# Antibody Fv variants against a bacterial DUF2188 domain-containing protein

Target, DUF2188 domain-containing protein: MAQATKERVVYHVVPNSSGEKWVVSQERAEFRREFETKDEAVQFAKERARKEELGQVKVHKKDGNMEYESTYGDDPRRSPS

Starting Fv, numbered sequentially along each chain: VH: EVQLVQSGAEVKKPGASVKVSCKASGYALNGPYAYWVRQAPGQGLEWIGEIIIITLQANFNEKFKSRATLTVDTSTSTAYLELSSLRSEDTAVYYCARIYDVAYWGQGTLVTVSS VL: DIQMTQSPSSLSASVGDRVTITCKASQNIDGYLAWFQQKPGKAPKGLIRSATSLESGVPSRFSGSGSGTDFTLTISSLQPEDFATYYCQQTWSSPYTFGQGTKVEIK

Predicted starting complex, target first:
């Protein structure tokens, strides 16, 4: 059963520093990948997050503010069985 | 109103390290990056690197990668560039910036490296 | 690294003149090019992004064109506040290199 203390793996989709491309960056990890379009970055981040036991994607606007998020996997508060 | 205020000028000897700060006020910290550029006297602009504020991942020009460190203190809204093993050719004005919809730049920090 | 070469290195012009500055990339960068303005003792200011898109608050007398390797910044009618040094920057791939600059001086 999944442990209640497992951390959620979070991917952020953010603009790159010029605002012309998009980056997928993993929280508290070194993973980083650059994409020409937001849609490509979002699709990639969701594919990686879906493979995680507790995955999440946070998508940001060009100004850096969060736009929306997608959460995957079981809630860790569920009882083991 | 967005402001990026950088630390004051520094004079260093070869082999030393320098740490330049860039404090944001207003809406600047909502952007995802701190971006660093330098300009040697009478010369053009040189891209040093960037850090993603919310994940703290940095990406560097390979020229600086072994000597540069980028960090962010979110509690004080301050980004930092640290450059070690300084040489005379590192003498430059160092700028921090946020470049997305509108480019916001700090006022620059002169770092002079001389023996 | 992608080299960016600007032409000319400097020019003299009068208020009201049409000014054209070119920027050439050492390889195809599609439309990933930005233009900046810098006045003496000041930080750079963004003018154009993605080769042709004016940044917010930039006067319409500034325009950018080009794609691939050859890009142009045009100032349709030079104003007193436009005397500055102009830089292009490729934003295609890291390191995001700048051109050497073009100084626009009053004639």
């Amino acid at each position: 059963m999944a442990q209640a203390t497992k951390e959620r793996v979070v991917y952020h989709v953010v603009p790159n520093s010029s605002g012309e491309k998009w980056v997928v960056s993993q929280e508290r990890a070194e993973f980083r990948r650059e994409f020409e379009t937001k849609d490509e970055a979002v699709q990639f981040a969701k594919e990686r997050a879906r493979k995680e036991e507790l995955g999440q994607v946070k998508v940001h606007k060009k100004d850096g503010n969060m736009e929306y998020e997608s959460t995957y996997g079981d809630d860790p508060r569920r009882s083991p069985s | 109103e967005v402001q990026l205020v950088q630390s004051g000028a520094e004079v260093k000897k070869p082999g030393a390290s320098v740490k330049v700060s860039c404090k944001a006020s207003g809406y600047a910290l909502n952007g995802p990056y701190a971006y660093w550029v330098r300009q040697a006297p009478g010369q053009g602009l040189e891209w040093i690197g960037e850090i993603i504020i919310i994940t703290l991942q940095a990406n560097f020009n390979e020229k600086f990668k072994s000597r540069a460190t980028l960090t962010v203190d979110t509690s004080t809204s301050t980004a930092y560039l640290e450059l070690s093993s300084l040489r005379s050719e590192d003498t430059a004005v160092y700028y921090c910036a946020r470049i997305y919809d509108v480019a916001y730049w700090g006022q620059g920090t002169l770092v002079t490296v001389s023996s | 690294d992608i080299q960016m070469t600007q032409s000319p290195s400097s020019l003299s012009a009068s208020v009201g003149d049409r000014v054209t500055i070119t920027c050439k990339a050492s390889q195809n960068i599609d439309g990933y090019l930005a233009w900046f303005q810098q006045k003496p003792g000041k930080a750079p200011k963004g003018l154009i992004r993605s080769a042709t898109s004016l940044e917010s608050g930039v006067p319409s007398r500034f325009s950018g064109s080009g794609s691939g390797t050859d890009f142009t910044l045009t100032i349709s009618s030079l104003q007193p506040e436009d005397f500055a040094t102009y830089y292009c920057q490729q934003t295609w791939s890291s390191p995001y290199t700048f051109g050497q600059g073009t100084k626009v001086e009053i004639k």

All structures and changes in binding described here were computed, not measured.

## The heavy-chain H2 and H1 loops

Heavy-chain Q57->F was predicted to leave affinity about where it started. Glutamine had hydrogen-bonded to target S25 and the backbone of A29 and F31, whereas phenylalanine only lay against target E30, F31 and R32. The ring's packing may have offset the lost bonds. The starting design remained the baseline.

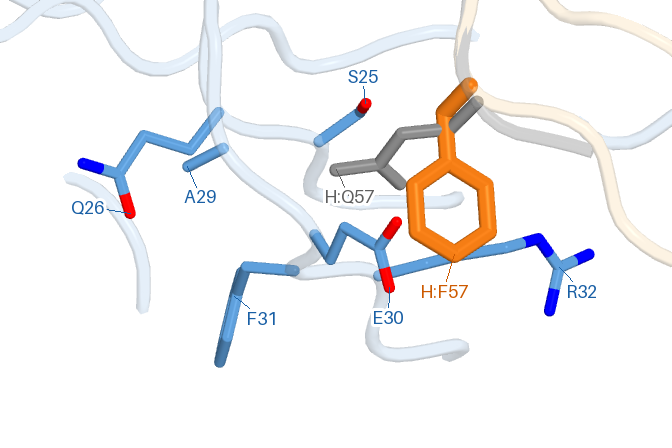
Heavy-chain Q57->F, with the old side chain gray, the new one orange and target residues, including S25 and A29 to R32, blue. These views use one predicted model apiece and draw its polar contacts as dashes; a bond that most other predictions lack is treated as absent in the text.

The modelled interface with heavy-chain P32->L was far better than the baseline's. Proline had touched only target G64; leucine kept that contact and reached P15, suggesting that a longer nonpolar side chain covered this patch more fully. This variant became the baseline.

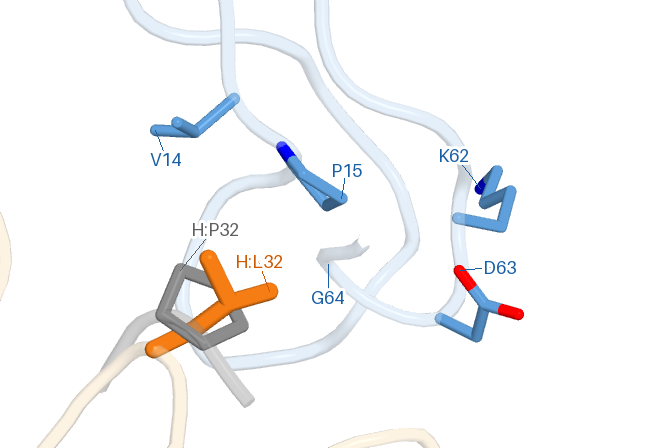
Heavy-chain P32->L beside target V14, P15 and G64.

Heavy-chain L32->D was predicted to be highly detrimental to binding. Aspartate met target V14 but gave up P15 and G64, probably because a charged group is costly to bury against nonpolar surface. Leucine stayed.

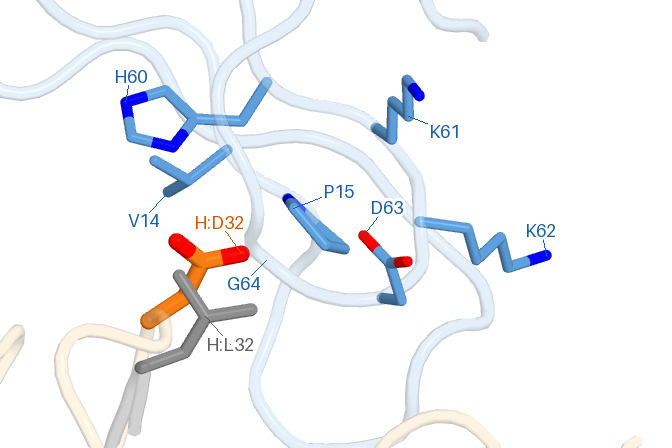
Heavy-chain L32->D beside target V14, P15 and G64.

## Around target S17, K21 and R32

Together, heavy-chain E50->N and light-chain W92->I were predicted to reduce affinity sharply and were dropped. The glutamate had hydrogen-bonded to target S17 and formed a salt bridge with R32, while the tryptophan had rested against target K21 and E36. The variant could not be placed reliably on the target, so its contacts were unknown, although neutral asparagine cannot form a salt bridge.

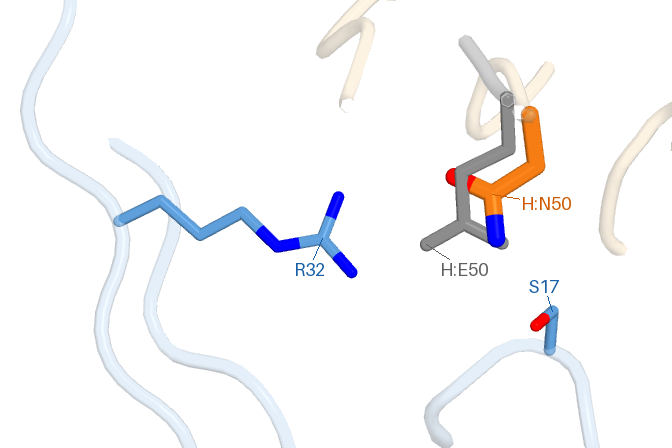
Heavy-chain E50->N, laid onto the earlier design's pose, with target S17 and R32.

With heavy-chain Y33->W and I52->F, the computed interface was far worse than the baseline's. Tryptophan kept the hydrogen bond to the target P15 backbone but traded packing on P15 for V23 and R32. Phenylalanine met target V14 and S25, where isoleucine had met R32. Two enlarged side chains may have crowded this surface, and neither was kept.

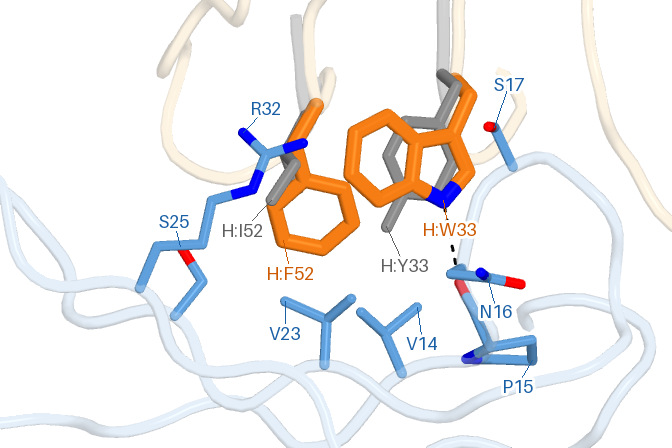
Heavy-chain Y33->W and I52->F near target V14, P15, V23 and R32.

Heavy-chain I54->V with light-chain W92->D and Y96->F was predicted to benefit binding. Valine touched target H60 as well as H12. Aspartate kept the backbone hydrogen bond to target K21 and replaced tryptophan's packing with a salt bridge to that lysine. Phenylalanine lost tyrosine's hydrogen bond to target E34 and only grazed S17. The new charge pair was a plausible contributor, though no replacement was isolated. All three entered the baseline.

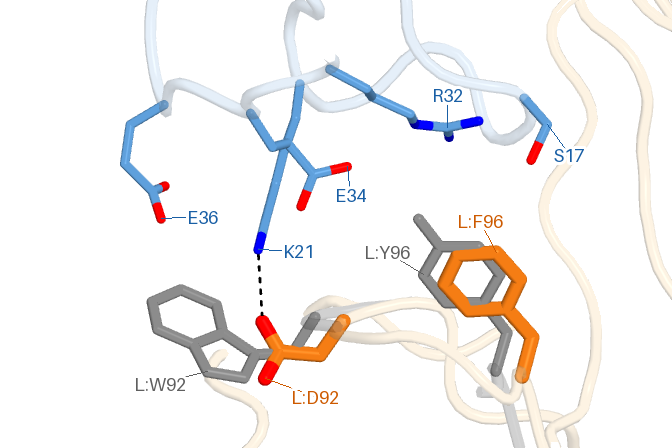
Light-chain W92->D and Y96->F near target S17, K21, E34 and E36.

Heavy-chain Y33->W with light-chain T91->Q was expected to lower affinity greatly. Tryptophan again shifted its packing from target P15 toward V23 and R32. Glutamine stayed against target S18 but lost threonine's hydrogen bond to E20. Either change could have hurt, and the baseline stood.

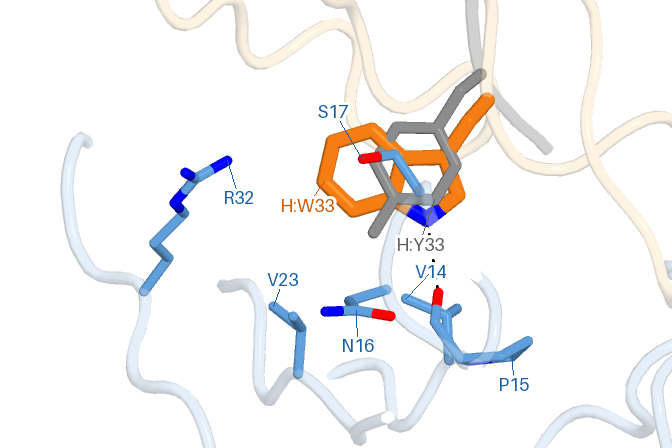
Heavy-chain Y33->W near target P15, V23 and R32.

The predicted interface for heavy-chain Y33->H and Y100->D with light-chain S50->T fell far below the baseline's. Histidine kept the bond to the target P15 backbone, but neither it nor heavy-chain L32 packed against that proline. Aspartate only brushed target K62 and D63, and threonine lost serine's side-chain hydrogen bond to target E20. The losses at target P15 and E20 offered a possible explanation. The variant was discarded.

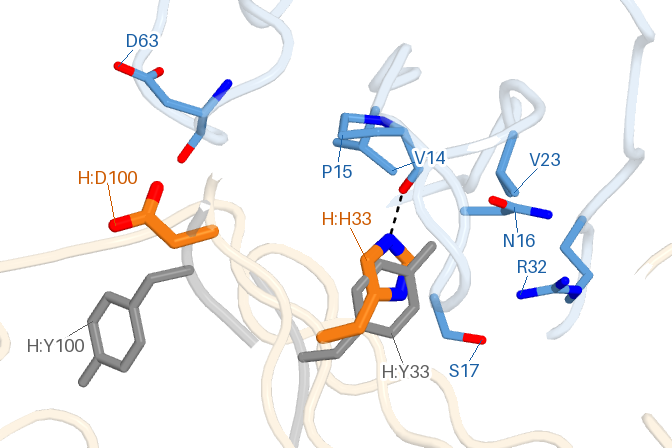
Heavy-chain Y33->H and Y100->D with target P15, N16, S17 and D63.

## The heavy-chain loops and their light-chain neighbors

Heavy-chain A58->T was predicted to be roughly neutral for binding. Neither residue made lasting contact with the target, consistent with that result. Alanine was retained.

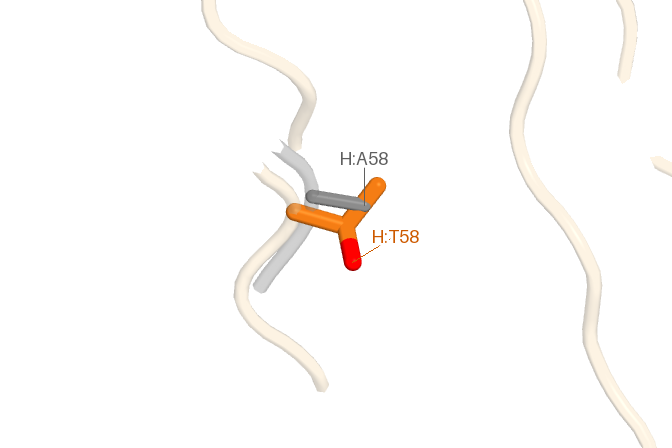
Heavy-chain A58->T, with no target residue close enough to be drawn.

Heavy-chain V54->T and N59->L with light-chain Y32->I were predicted to weaken affinity severely. In the baseline, valine had contacted target H12 and H60, and asparagine target R32. The tyrosine had lain against target E20 and K21 while hydrogen-bonding to E36, a bond that an isoleucine side chain cannot make. No dependable bound structure emerged, leaving the cause unresolved, and none of the three was kept.

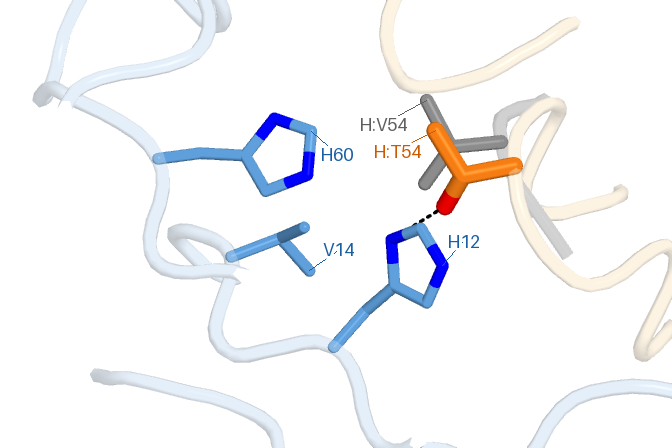
Heavy-chain V54->T with target H12, V14 and H60.

For heavy-chain L29->S and Y33->H with light-chain D92->Y, the modelled interface was much poorer than the baseline's. Serine lost only a glancing contact with target N65. Histidine again gave up packing on target P15, and the new tyrosine kept the backbone bond to target K21 without the salt bridge. Those two losses seemed the likelier causes. The baseline was unchanged.

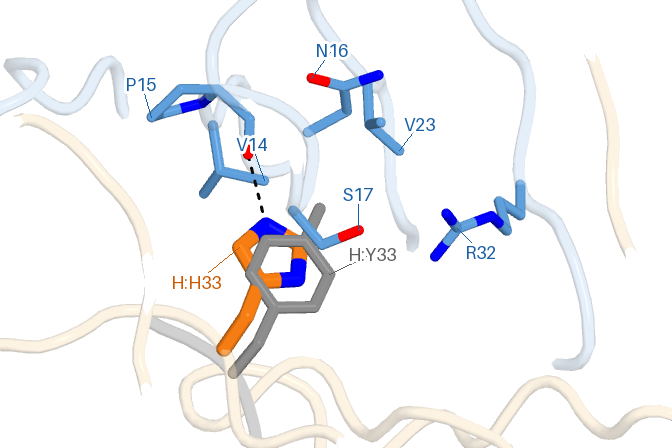
Heavy-chain Y33->H beside target P15, N16 and S17.

Heavy-chain Q57->V with Y100->G was predicted to help binding. Valine gave up glutamine's hydrogen bonds to the backbone of target A29, E30 and F31 and simply rested on E30. Glycine removed a ring that had scarcely reached target K62. Elsewhere, heavy-chain I99 gained contact with target S17, and light-chain D30 no longer sat near the like charge of target E36. These indirect shifts may have mattered, since the direct contacts did not explain the gain. Both replacements joined the baseline.

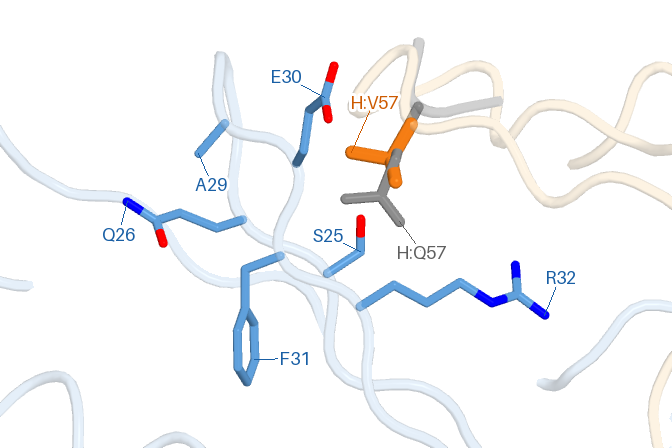
Heavy-chain Q57->V near target A29, E30, F31 and R32.

## The target loop from N16 to K21

Heavy-chain Y33->W alone was predicted to reduce affinity relative to the baseline. It again exchanged packing on target P15 for V23 and R32, and heavy-chain Y35 lost contact with target S17. Although the larger ring reached more residues, tyrosine apparently fitted this spot better and was retained.

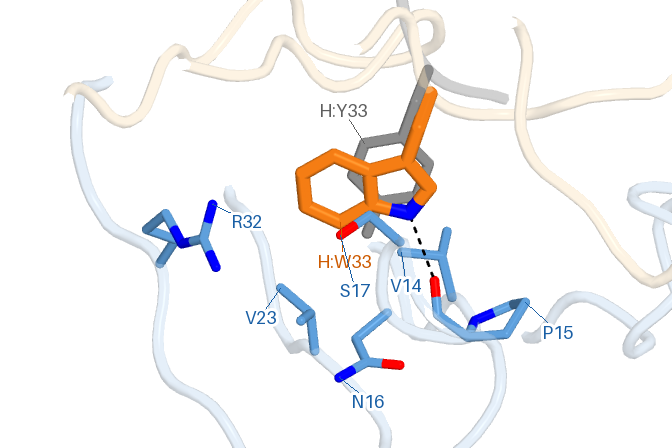
Heavy-chain Y33->W with target P15, S17, V23 and R32.

The computed interface with heavy-chain A58->T and light-chain T91->Q was worse than the baseline's. The new threonine made no stable target contact, while glutamine again lacked the hydrogen bond to target E20. Light-chain S50 also lost its backbone bond to that glutamate, and light-chain R49 its bond to the target S18 backbone. Because the heavy-chain replacement had been neutral on an earlier baseline, glutamine was the likelier cause. Neither was adopted.

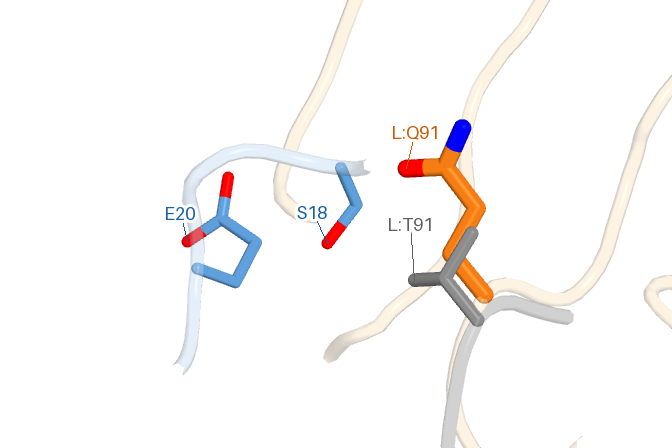
Light-chain T91->Q beside target S18 and E20.

Heavy-chain Y33->W with I99->S was predicted to be detrimental to binding. Tryptophan reached target V14 and V23 but again did not pack against P15. Serine kept isoleucine's contact with target S17, while heavy-chain Y35 lost its own. The result resembled that of tryptophan alone, so serine's effect was unclear. The pair was set aside.

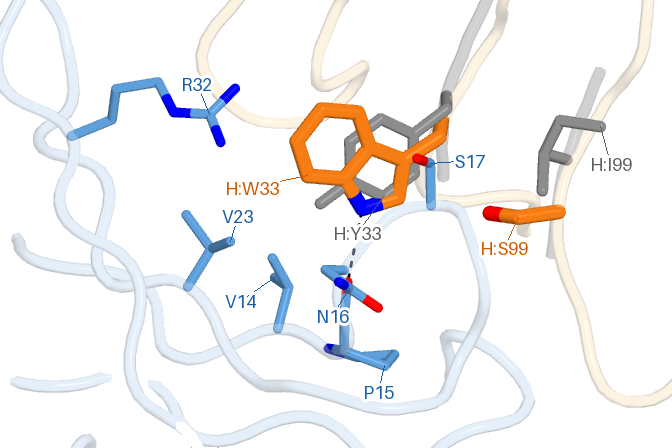
Heavy-chain Y33->W and I99->S near target V14, P15, S17 and V23.

Heavy-chain I99->Y with light-chain S50->N was expected to cut affinity steeply. Tyrosine touched target S18 in addition to S17. Asparagine kept a side-chain hydrogen bond to target E20 but lost the backbone one, and light-chain T91 and R49 lost their bonds to target E20 and S18, respectively. The bulkier pair may have disturbed this polar network and was not carried forward.

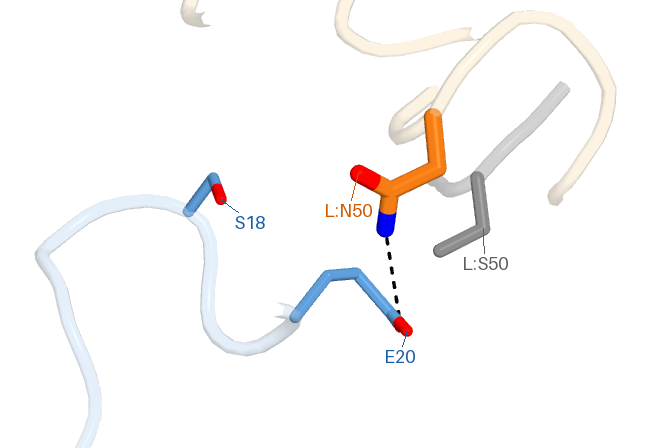
Light-chain S50->N beside target S18 and E20.

## The whole interface

The best design carried heavy-chain P32->L, I54->V, Q57->V and Y100->G with light-chain W92->D and Y96->F. It was predicted to bind far better than the start, with a confidently modelled interface.

Final sequence: VH: EVQLVQSGAEVKKPGASVKVSCKASGYALNGLYAYWVRQAPGQGLEWIGEIIIVTLVANFNEKFKSRATLTVDTSTSTAYLELSSLRSEDTAVYYCARIGDVAYWGQGTLVTVSS VL: DIQMTQSPSSLSASVGDRVTITCKASQNIDGYLAWFQQKPGKAPKGLIRSATSLESGVPSRFSGSGSGTDFTLTISSLQPEDFATYYCQQTDSSPFTFGQGTKVEIK

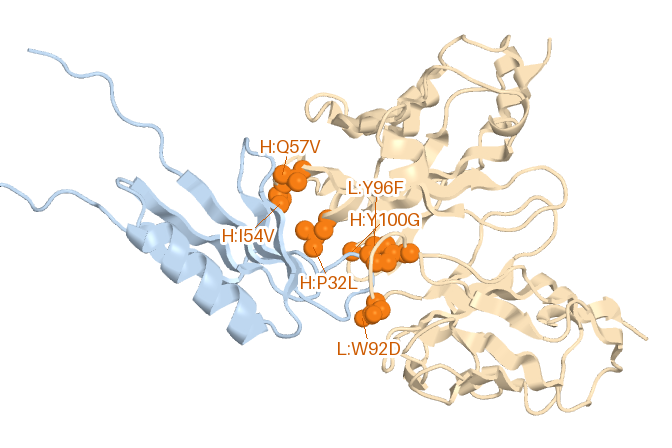
The final complex, with the target pale blue, the binder pale orange and side chains that differ from the start as orange spheres.

The predictions favored close packing around target P15. The clearest evidence, from single replacements, supported nonpolar leucine at heavy-chain 32 and tyrosine at heavy-chain 33. Combined variants suggested small hydroxyl side chains at light-chain 50 and 91 to hydrogen-bond with target E20, and an acid at light-chain 92 to pair with target K21. Heavy-chain E50, paired with target R32, and light-chain Y32, bonded to target E36, also appeared worth keeping, though neither was tested alone. Heavy-chain 57 tolerated nonpolar side chains, and heavy-chain 100 did not appear to need a ring.

The predictions disfavored aspartate at heavy-chain 32, every variant with tryptophan or histidine at heavy-chain 33, and combinations that cost hydrogen bonds to target E20.